Client: The target is ferrous iron transport protein A from Labrys.

Target sequence: MNNSPTNLPRGGNVVLTASAEAFADEVGIRAALVAANLPLECVVGDWVTVSGCDFAVIRRRWVLADDVASLEITLDHPAGRGLR

Starting minibinder: SKEEILDMYKKLYAIGKAIAKNLGVEEKAAKKIYVKEAAKFDKKQTPEEREKLAKKLKKGTIDEDELPGFMKRLRKKLEKQAEKEAKAKKKNN

Predicted structure:
Amino acid sequence: MNNSPTNLPRGGNVVLTASAEAFADEVGIRAALVAANLPLECVVGDWVTVSGCDFAVIRRRWVLADDVASLEITLDHPAGRGLR
Amino acid sequence: SKEEILDMYKKLYAIGKAIAKNLGVEEKAAKKIYVKEAAKFDKKQTPEEREKLAKKLKKGTIDEDELPGFMKRLRKKLEKQAEKEAKAKKKNN
Repeated sequence: MNNSPTNLPRGGNVVLTASAEAFADEVGIRAALVAANLPLECVVGDWVTVSGCDFAVIRRRWVLADDVASLEITLDHPAGRGLR
Repeated sequence: SKEEILDMYKKLYAIGKAIAKNLGVEEKAAKKIYVKEAAKFDKKQTPEEREKLAKKLKKGTIDEDELPGFMKRLRKKLEKQAEKEAKAKKKNN
């Protein structure tokens, strides 16, 4: 495995709630969301924009493997929010 | 178990190191701050509290709101250190 540090986003991995998944699939931006390189500074209560769509940060979770920590950021899509 | 507790502190340090790297803090400075904060935290722990936290971290994931409070203090100290280092770089160059 040619895994390098640059293959992990500095801000962590994106995880979607069921509502955010449904919205992302409807609009066709799921791949962009999971590939997003969100900064570690995204805190619960912040909003992030990916491909013109706004998502709420609702959870920060640390994932630990082999003395390396990466941040998992959970995004939610409130009802009625969309690309404007 | 001593190994689980040592592993616990290694995992907490990995989180602190990731935060420090994101903030642009030098690794030596980040480690010094972490060691001081972790030592203060450890003095206050009972054996039961240590084991409970170690088991949480052994799972390989932990929500940020489940982290011990010293990790929040660590982040604040790392933020202050990052500001200090950023100012030194701008002024001296």

Consultant: All structures and binding outcomes here are computed predictions, not measurements.

Client: What happens with binder changes A18L and I62W? A18 rests against target W62, and I62 shares a backbone hydrogen bond with it.

Consultant: Predicted binding is greatly reduced, and no reliable bound arrangement emerges. The added bulk may crowd target W62, though neither change can be blamed alone. The starting design remains the baseline.

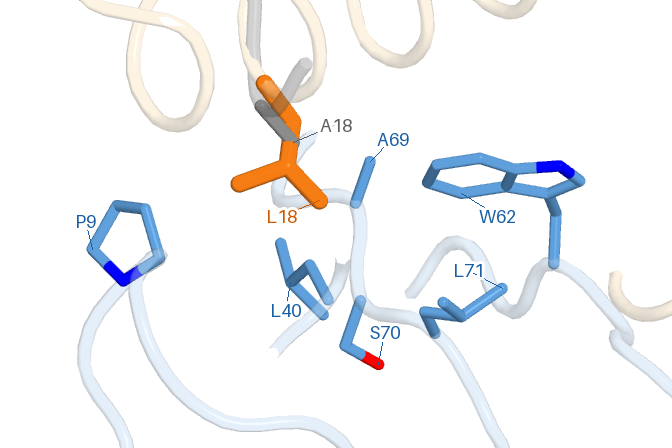
Binder A18L near target L40, W62 and A69, with the old side chain gray, the new one orange and target residues blue. Throughout, dashed lines are the polar contacts of just the one model drawn; the text counts only contacts that most of the models share.

Client: What about K10N and I15V in helix 1? K10 grazes target D67, while I15 contacts target W62, L64 and A69.

Consultant: Predicted binding is essentially unchanged, so neither is kept. Contacts with target D67 and L64 drop away at these positions, as does binder D63's salt bridge to target R61, suggesting some tolerance there.

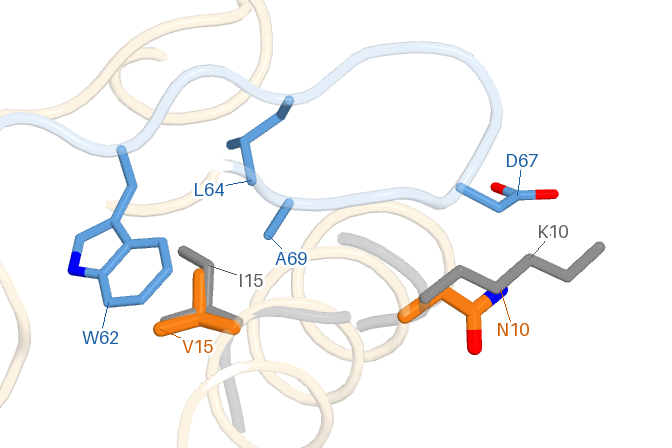
Binder I15V and K10N with target W62, L64, D67 and A69.

Client: And E79Y, where the helix 4 glutamate has no consistent target contact?

Consultant: Expected affinity stays about level, and the baseline stands. The tyrosine only brushes target E41, probably too lightly to matter.

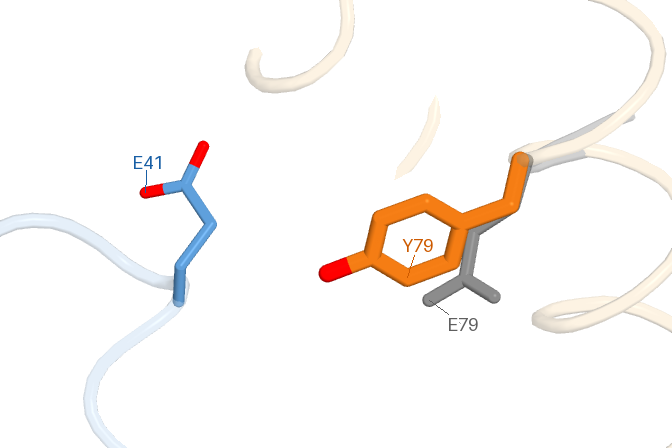
Binder E79Y beside target E41.

Client: How do I62Y and E64Y fare? Their backbones pair with target W62 and R60, respectively. E64 also makes a salt bridge to that arginine and a hydrogen bond to that tryptophan.

Consultant: The modelled interaction gets much weaker, with no dependable placement of the binder. Losing the charge while adding bulky rings may disrupt the strand pairing.

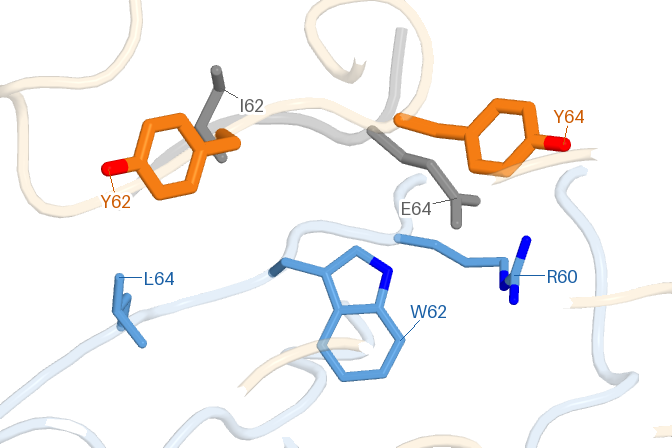
Binder E64Y and I62Y with target R60, W62 and L64.

Client: What does I62F do alone, in the strand paired with target W62?

Consultant: It is expected to reduce affinity. The backbone bond survives and the ring adds contacts with target W62 and L64, so the contacts don't explain the loss. Perhaps beta-branched isoleucine supports the strand better.

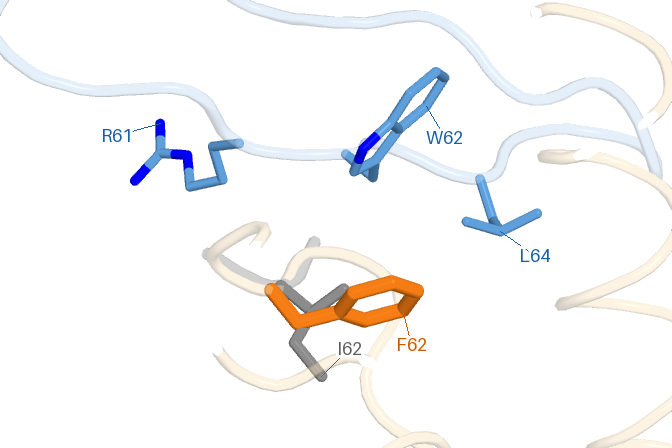
Binder I62F with target R61, W62 and L64.

Client: What about I19V with L57M? I19 lies against target W62, and L57 in helix 3 skims target L64.

Consultant: Predicted binding is about the same, and neither carries forward. Both replacements stay hydrophobic and keep similar contacts, which likely explains it.

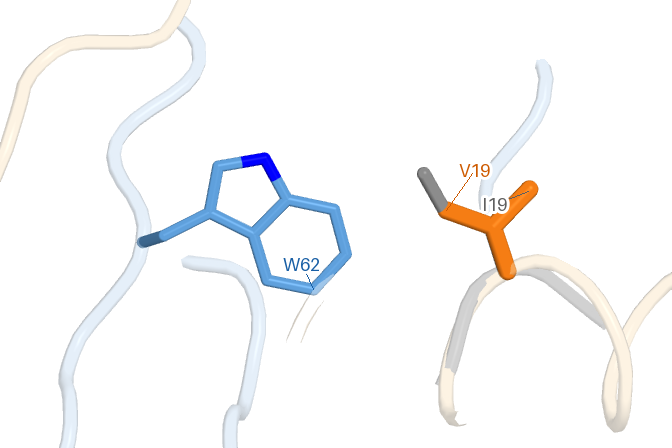
Binder I19V beside target W62.

Client: And E4Y, at a helix 1 position with no lasting target contact?

Consultant: Predicted binding is improved, and E4Y enters the baseline. The tyrosine makes no lasting contact either, so the interface offers no explanation. An effect within the binder is possible.

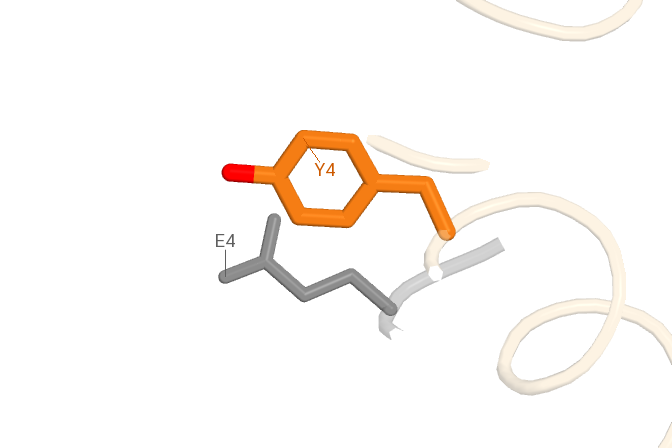
Binder E4Y, with no target residue close enough to draw.

Client: How about I62W and E64V, where the original residues bond to target W62 and R60?

Consultant: This variant is expected to reduce affinity sharply. The backbone bonds persist, and the new tryptophan contacts target W62 and L64. Valine, however, loses the salt bridge to target R60 and the hydrogen bond to target W62, and binder D63 loses its salt bridge too. These polar losses probably contribute.

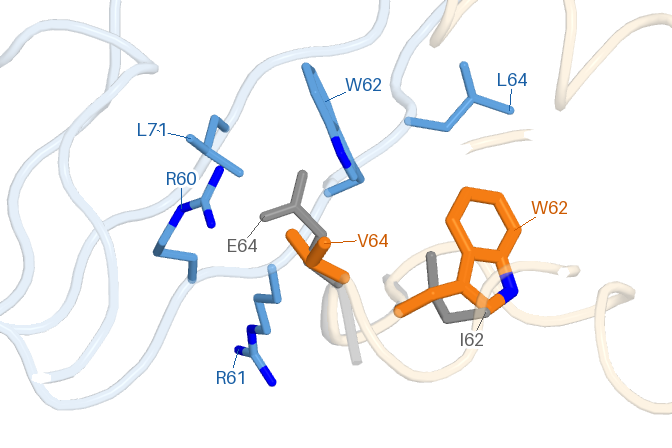
Binder E64V and I62W with target R60, R61, W62 and L64.

Client: Suppose I62W comes with I15W? I62 pairs with target W62, and I15 nestles among target W62, L64 and A69.

Consultant: Predicted binding is severely reduced, and no convincing complex forms. The tryptophans may be too large for this closely fitted region.

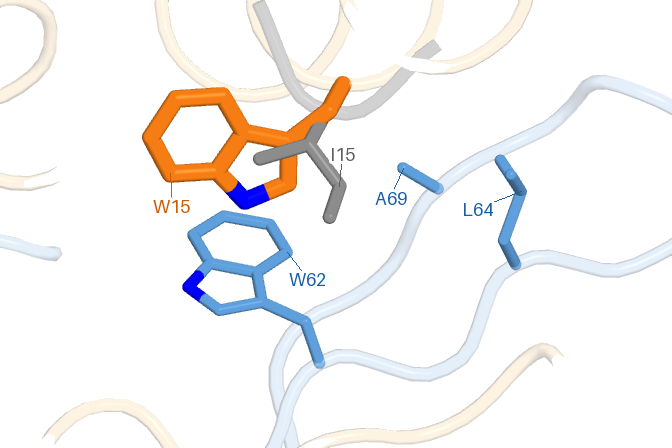
Binder I15W with target W62, L64 and A69.

Client: And I62F with E64L, again replacing the partners of target W62 and R60?

Consultant: The modelled interaction gets far weaker, leaving the binder's position uncertain. I62F was already unfavorable alone, and leucine's inability to form a salt bridge plausibly compounds that.

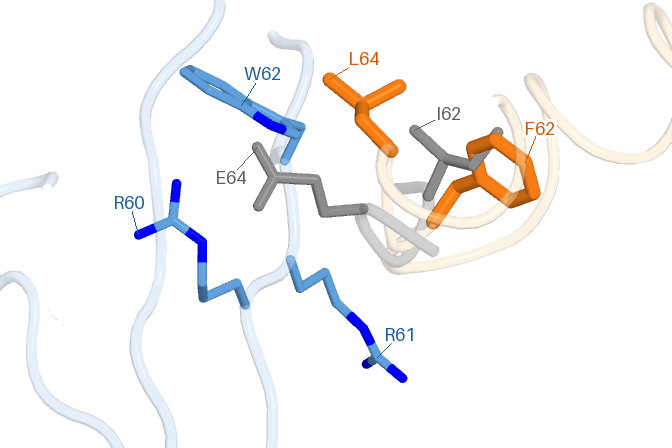
Binder E64L and I62F laid onto the earlier design's pose, with target R60, R61 and W62.

Client: What about N22Y with E79Y? N22 in helix 1 touches target L40, while E79 has no regular target partner.

Consultant: The pair is expected to enhance affinity, and both join the baseline. Binder Y22 spreads across target loop residues P9, R10, G11, L40 and E41, hydrogen bonding to E41 and the L40 backbone. Binder Y79 also bonds to target E41, and binder R75 to the target L40 backbone. Since E79Y alone made little difference, Y22 probably leads, though the two may cooperate.

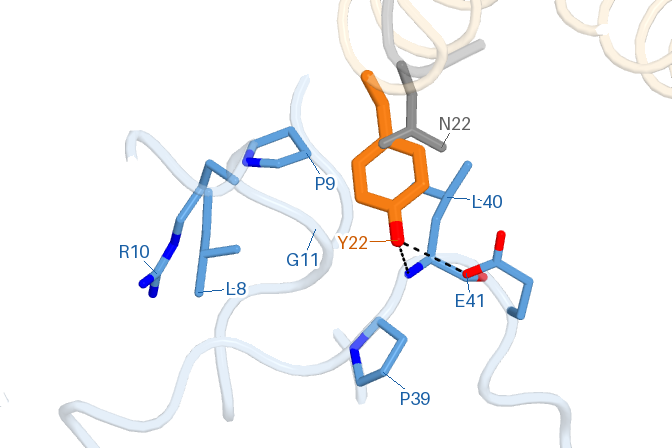
Binder N22Y with target P9, R10, G11, L40 and E41.

Client: What follows from E64K, which reverses the charge paired with target R60?

Consultant: Predicted binding is greatly reduced. The backbone bond remains, but lysine places a positive charge beside the arginine and loses the hydrogen bond to target W62. Repulsion replacing attraction is the likely cause.

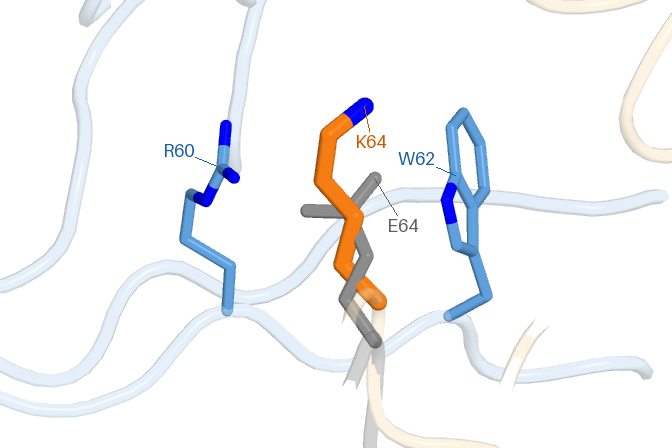
Binder E64K with target R60 and W62.

Client: How about A18F and L57F? A18 now touches target W62 and A69, and L57 just reaches target L64.

Consultant: The modelled interaction gets stronger, making this variant the baseline. Binder F18 contacts target G11, W62, A69, S70 and L71, while F57 settles against target L64. Fuller hydrophobic packing seems to outweigh a lost salt bridge between binder K10 and target D67, but the credit can't be divided between the changes.

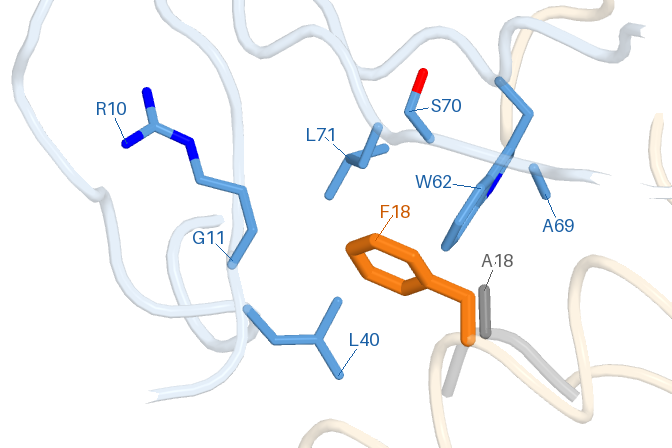
Binder A18F with target G11, W62, A69, S70 and L71.

Client: And K10M with F18L? K10 lightly touches target D67, and F18 occupies that patch beside target W62.

Consultant: Together they are expected to reduce affinity substantially. Methionine still only grazes target D67. Leucine touches target L40, W62 and A69 but gives up G11, S70 and L71, so the broad, flat ring probably fits better, although F18L isn't isolated here.

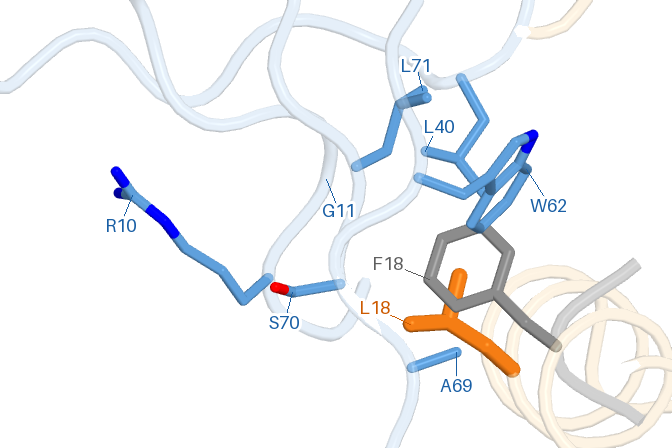
Binder F18L with target G11, L40, W62, A69, S70 and L71.

Client: What does E64D do, shortening the side chain that engages target R60 and W62?

Consultant: Predicted binding is effectively unchanged, and the baseline keeps glutamate. Aspartate preserves the salt bridge and hydrogen bonds, suggesting that charge matters more than length.

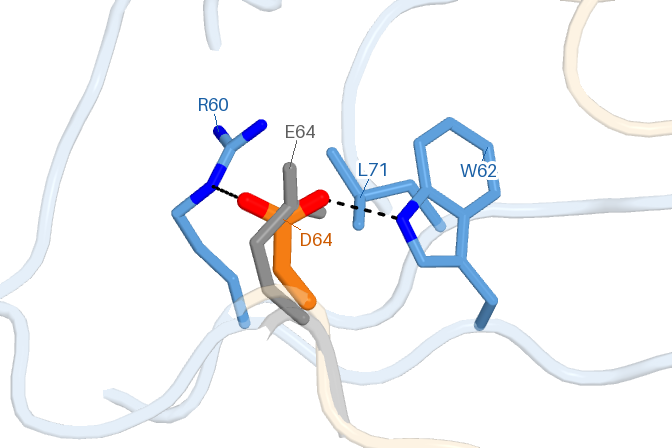
Binder E64D with target R60, W62 and L71.

Client: What about Y22F and R75H? Both original residues hydrogen bond to the target L40 backbone, and Y22 also bonds to target E41.

Consultant: The modelled interaction gets weaker. Phenylalanine retains most of the loop packing, histidine hardly reaches target L40, and those hydrogen bonds vanish. Their loss is a plausible cause, with either change possibly responsible.

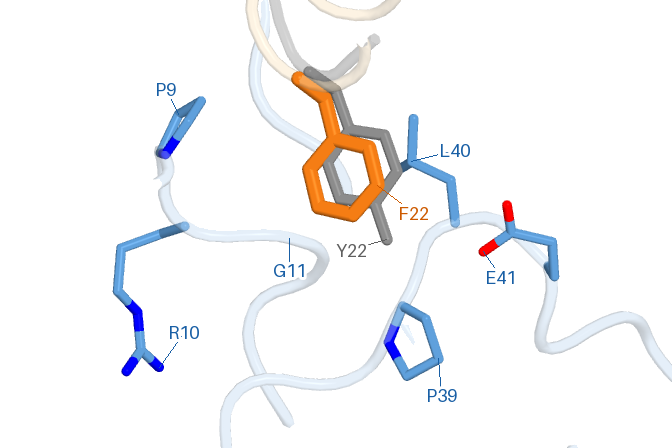
Binder Y22F with target R10, G11, P39, L40 and E41.

Client: And Y22N, restoring asparagine where tyrosine spans the target loops around G11 and L40?

Consultant: Predicted binding is reduced by a wide margin. Asparagine touches target L40 and bonds to the target R10 backbone, but loses the broad packing and tyrosine's hydrogen bonds. Binder Y79 is still present, which supports a major role for Y22 itself.

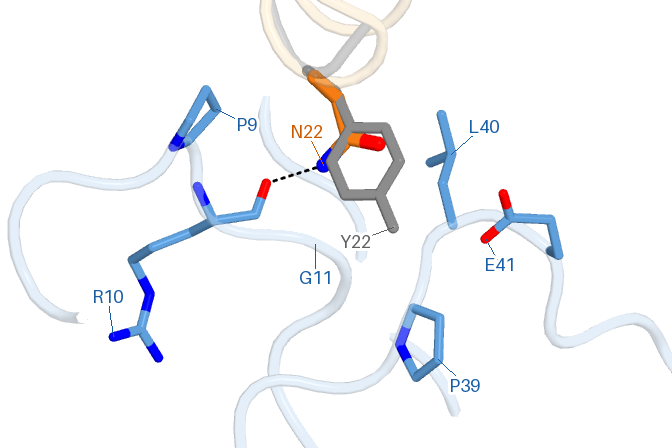
Binder Y22N with target P9, R10, G11, P39, L40 and E41.

Client: Which design comes out best overall?

Consultant: The one carrying E4Y, A18F, N22Y, L57F and E79Y, whose predicted binding is greatly improved over the start, with a confidently modelled interface.

Its sequence: SKEYILDMYKKLYAIGKFIAKYLGVEEKAAKKIYVKEAAKFDKKQTPEEREKLAKKFKKGTIDEDELPGFMKRLRKKLYKQAEKEAKAKKKNN

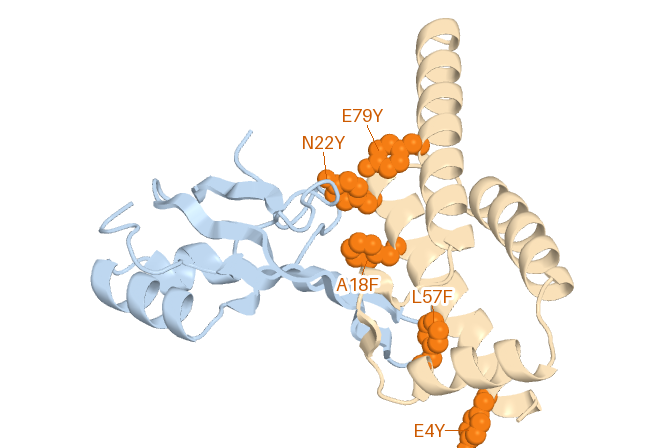
The whole final complex, with the target pale blue, the binder pale orange and side chains that differ from the start as orange spheres.

Client: So what does this target want from a binder?

Consultant: The predictions favor backbone pairing between binder positions 60 to 64 and the target strand, with isoleucine at 62 and an acidic residue at 64 facing target R60. Helix 1 does best with aliphatic side chains at 15 and 19 against target W62, phenylalanine at 18 beside them, and tyrosine at 22, whose ring and hydroxyl suit the loops around target L40 and E41. Binder F57, R75 and Y79 add contacts of uncertain individual value, and Y4 helps for unexplained reasons.

The predictions argue against aromatics at binder position 62, a positive charge at 64 and asparagine at 22. Uncharged residues at 64, tryptophan at 15 and leucine at 18 also look unfavorable, though each appears only alongside another change.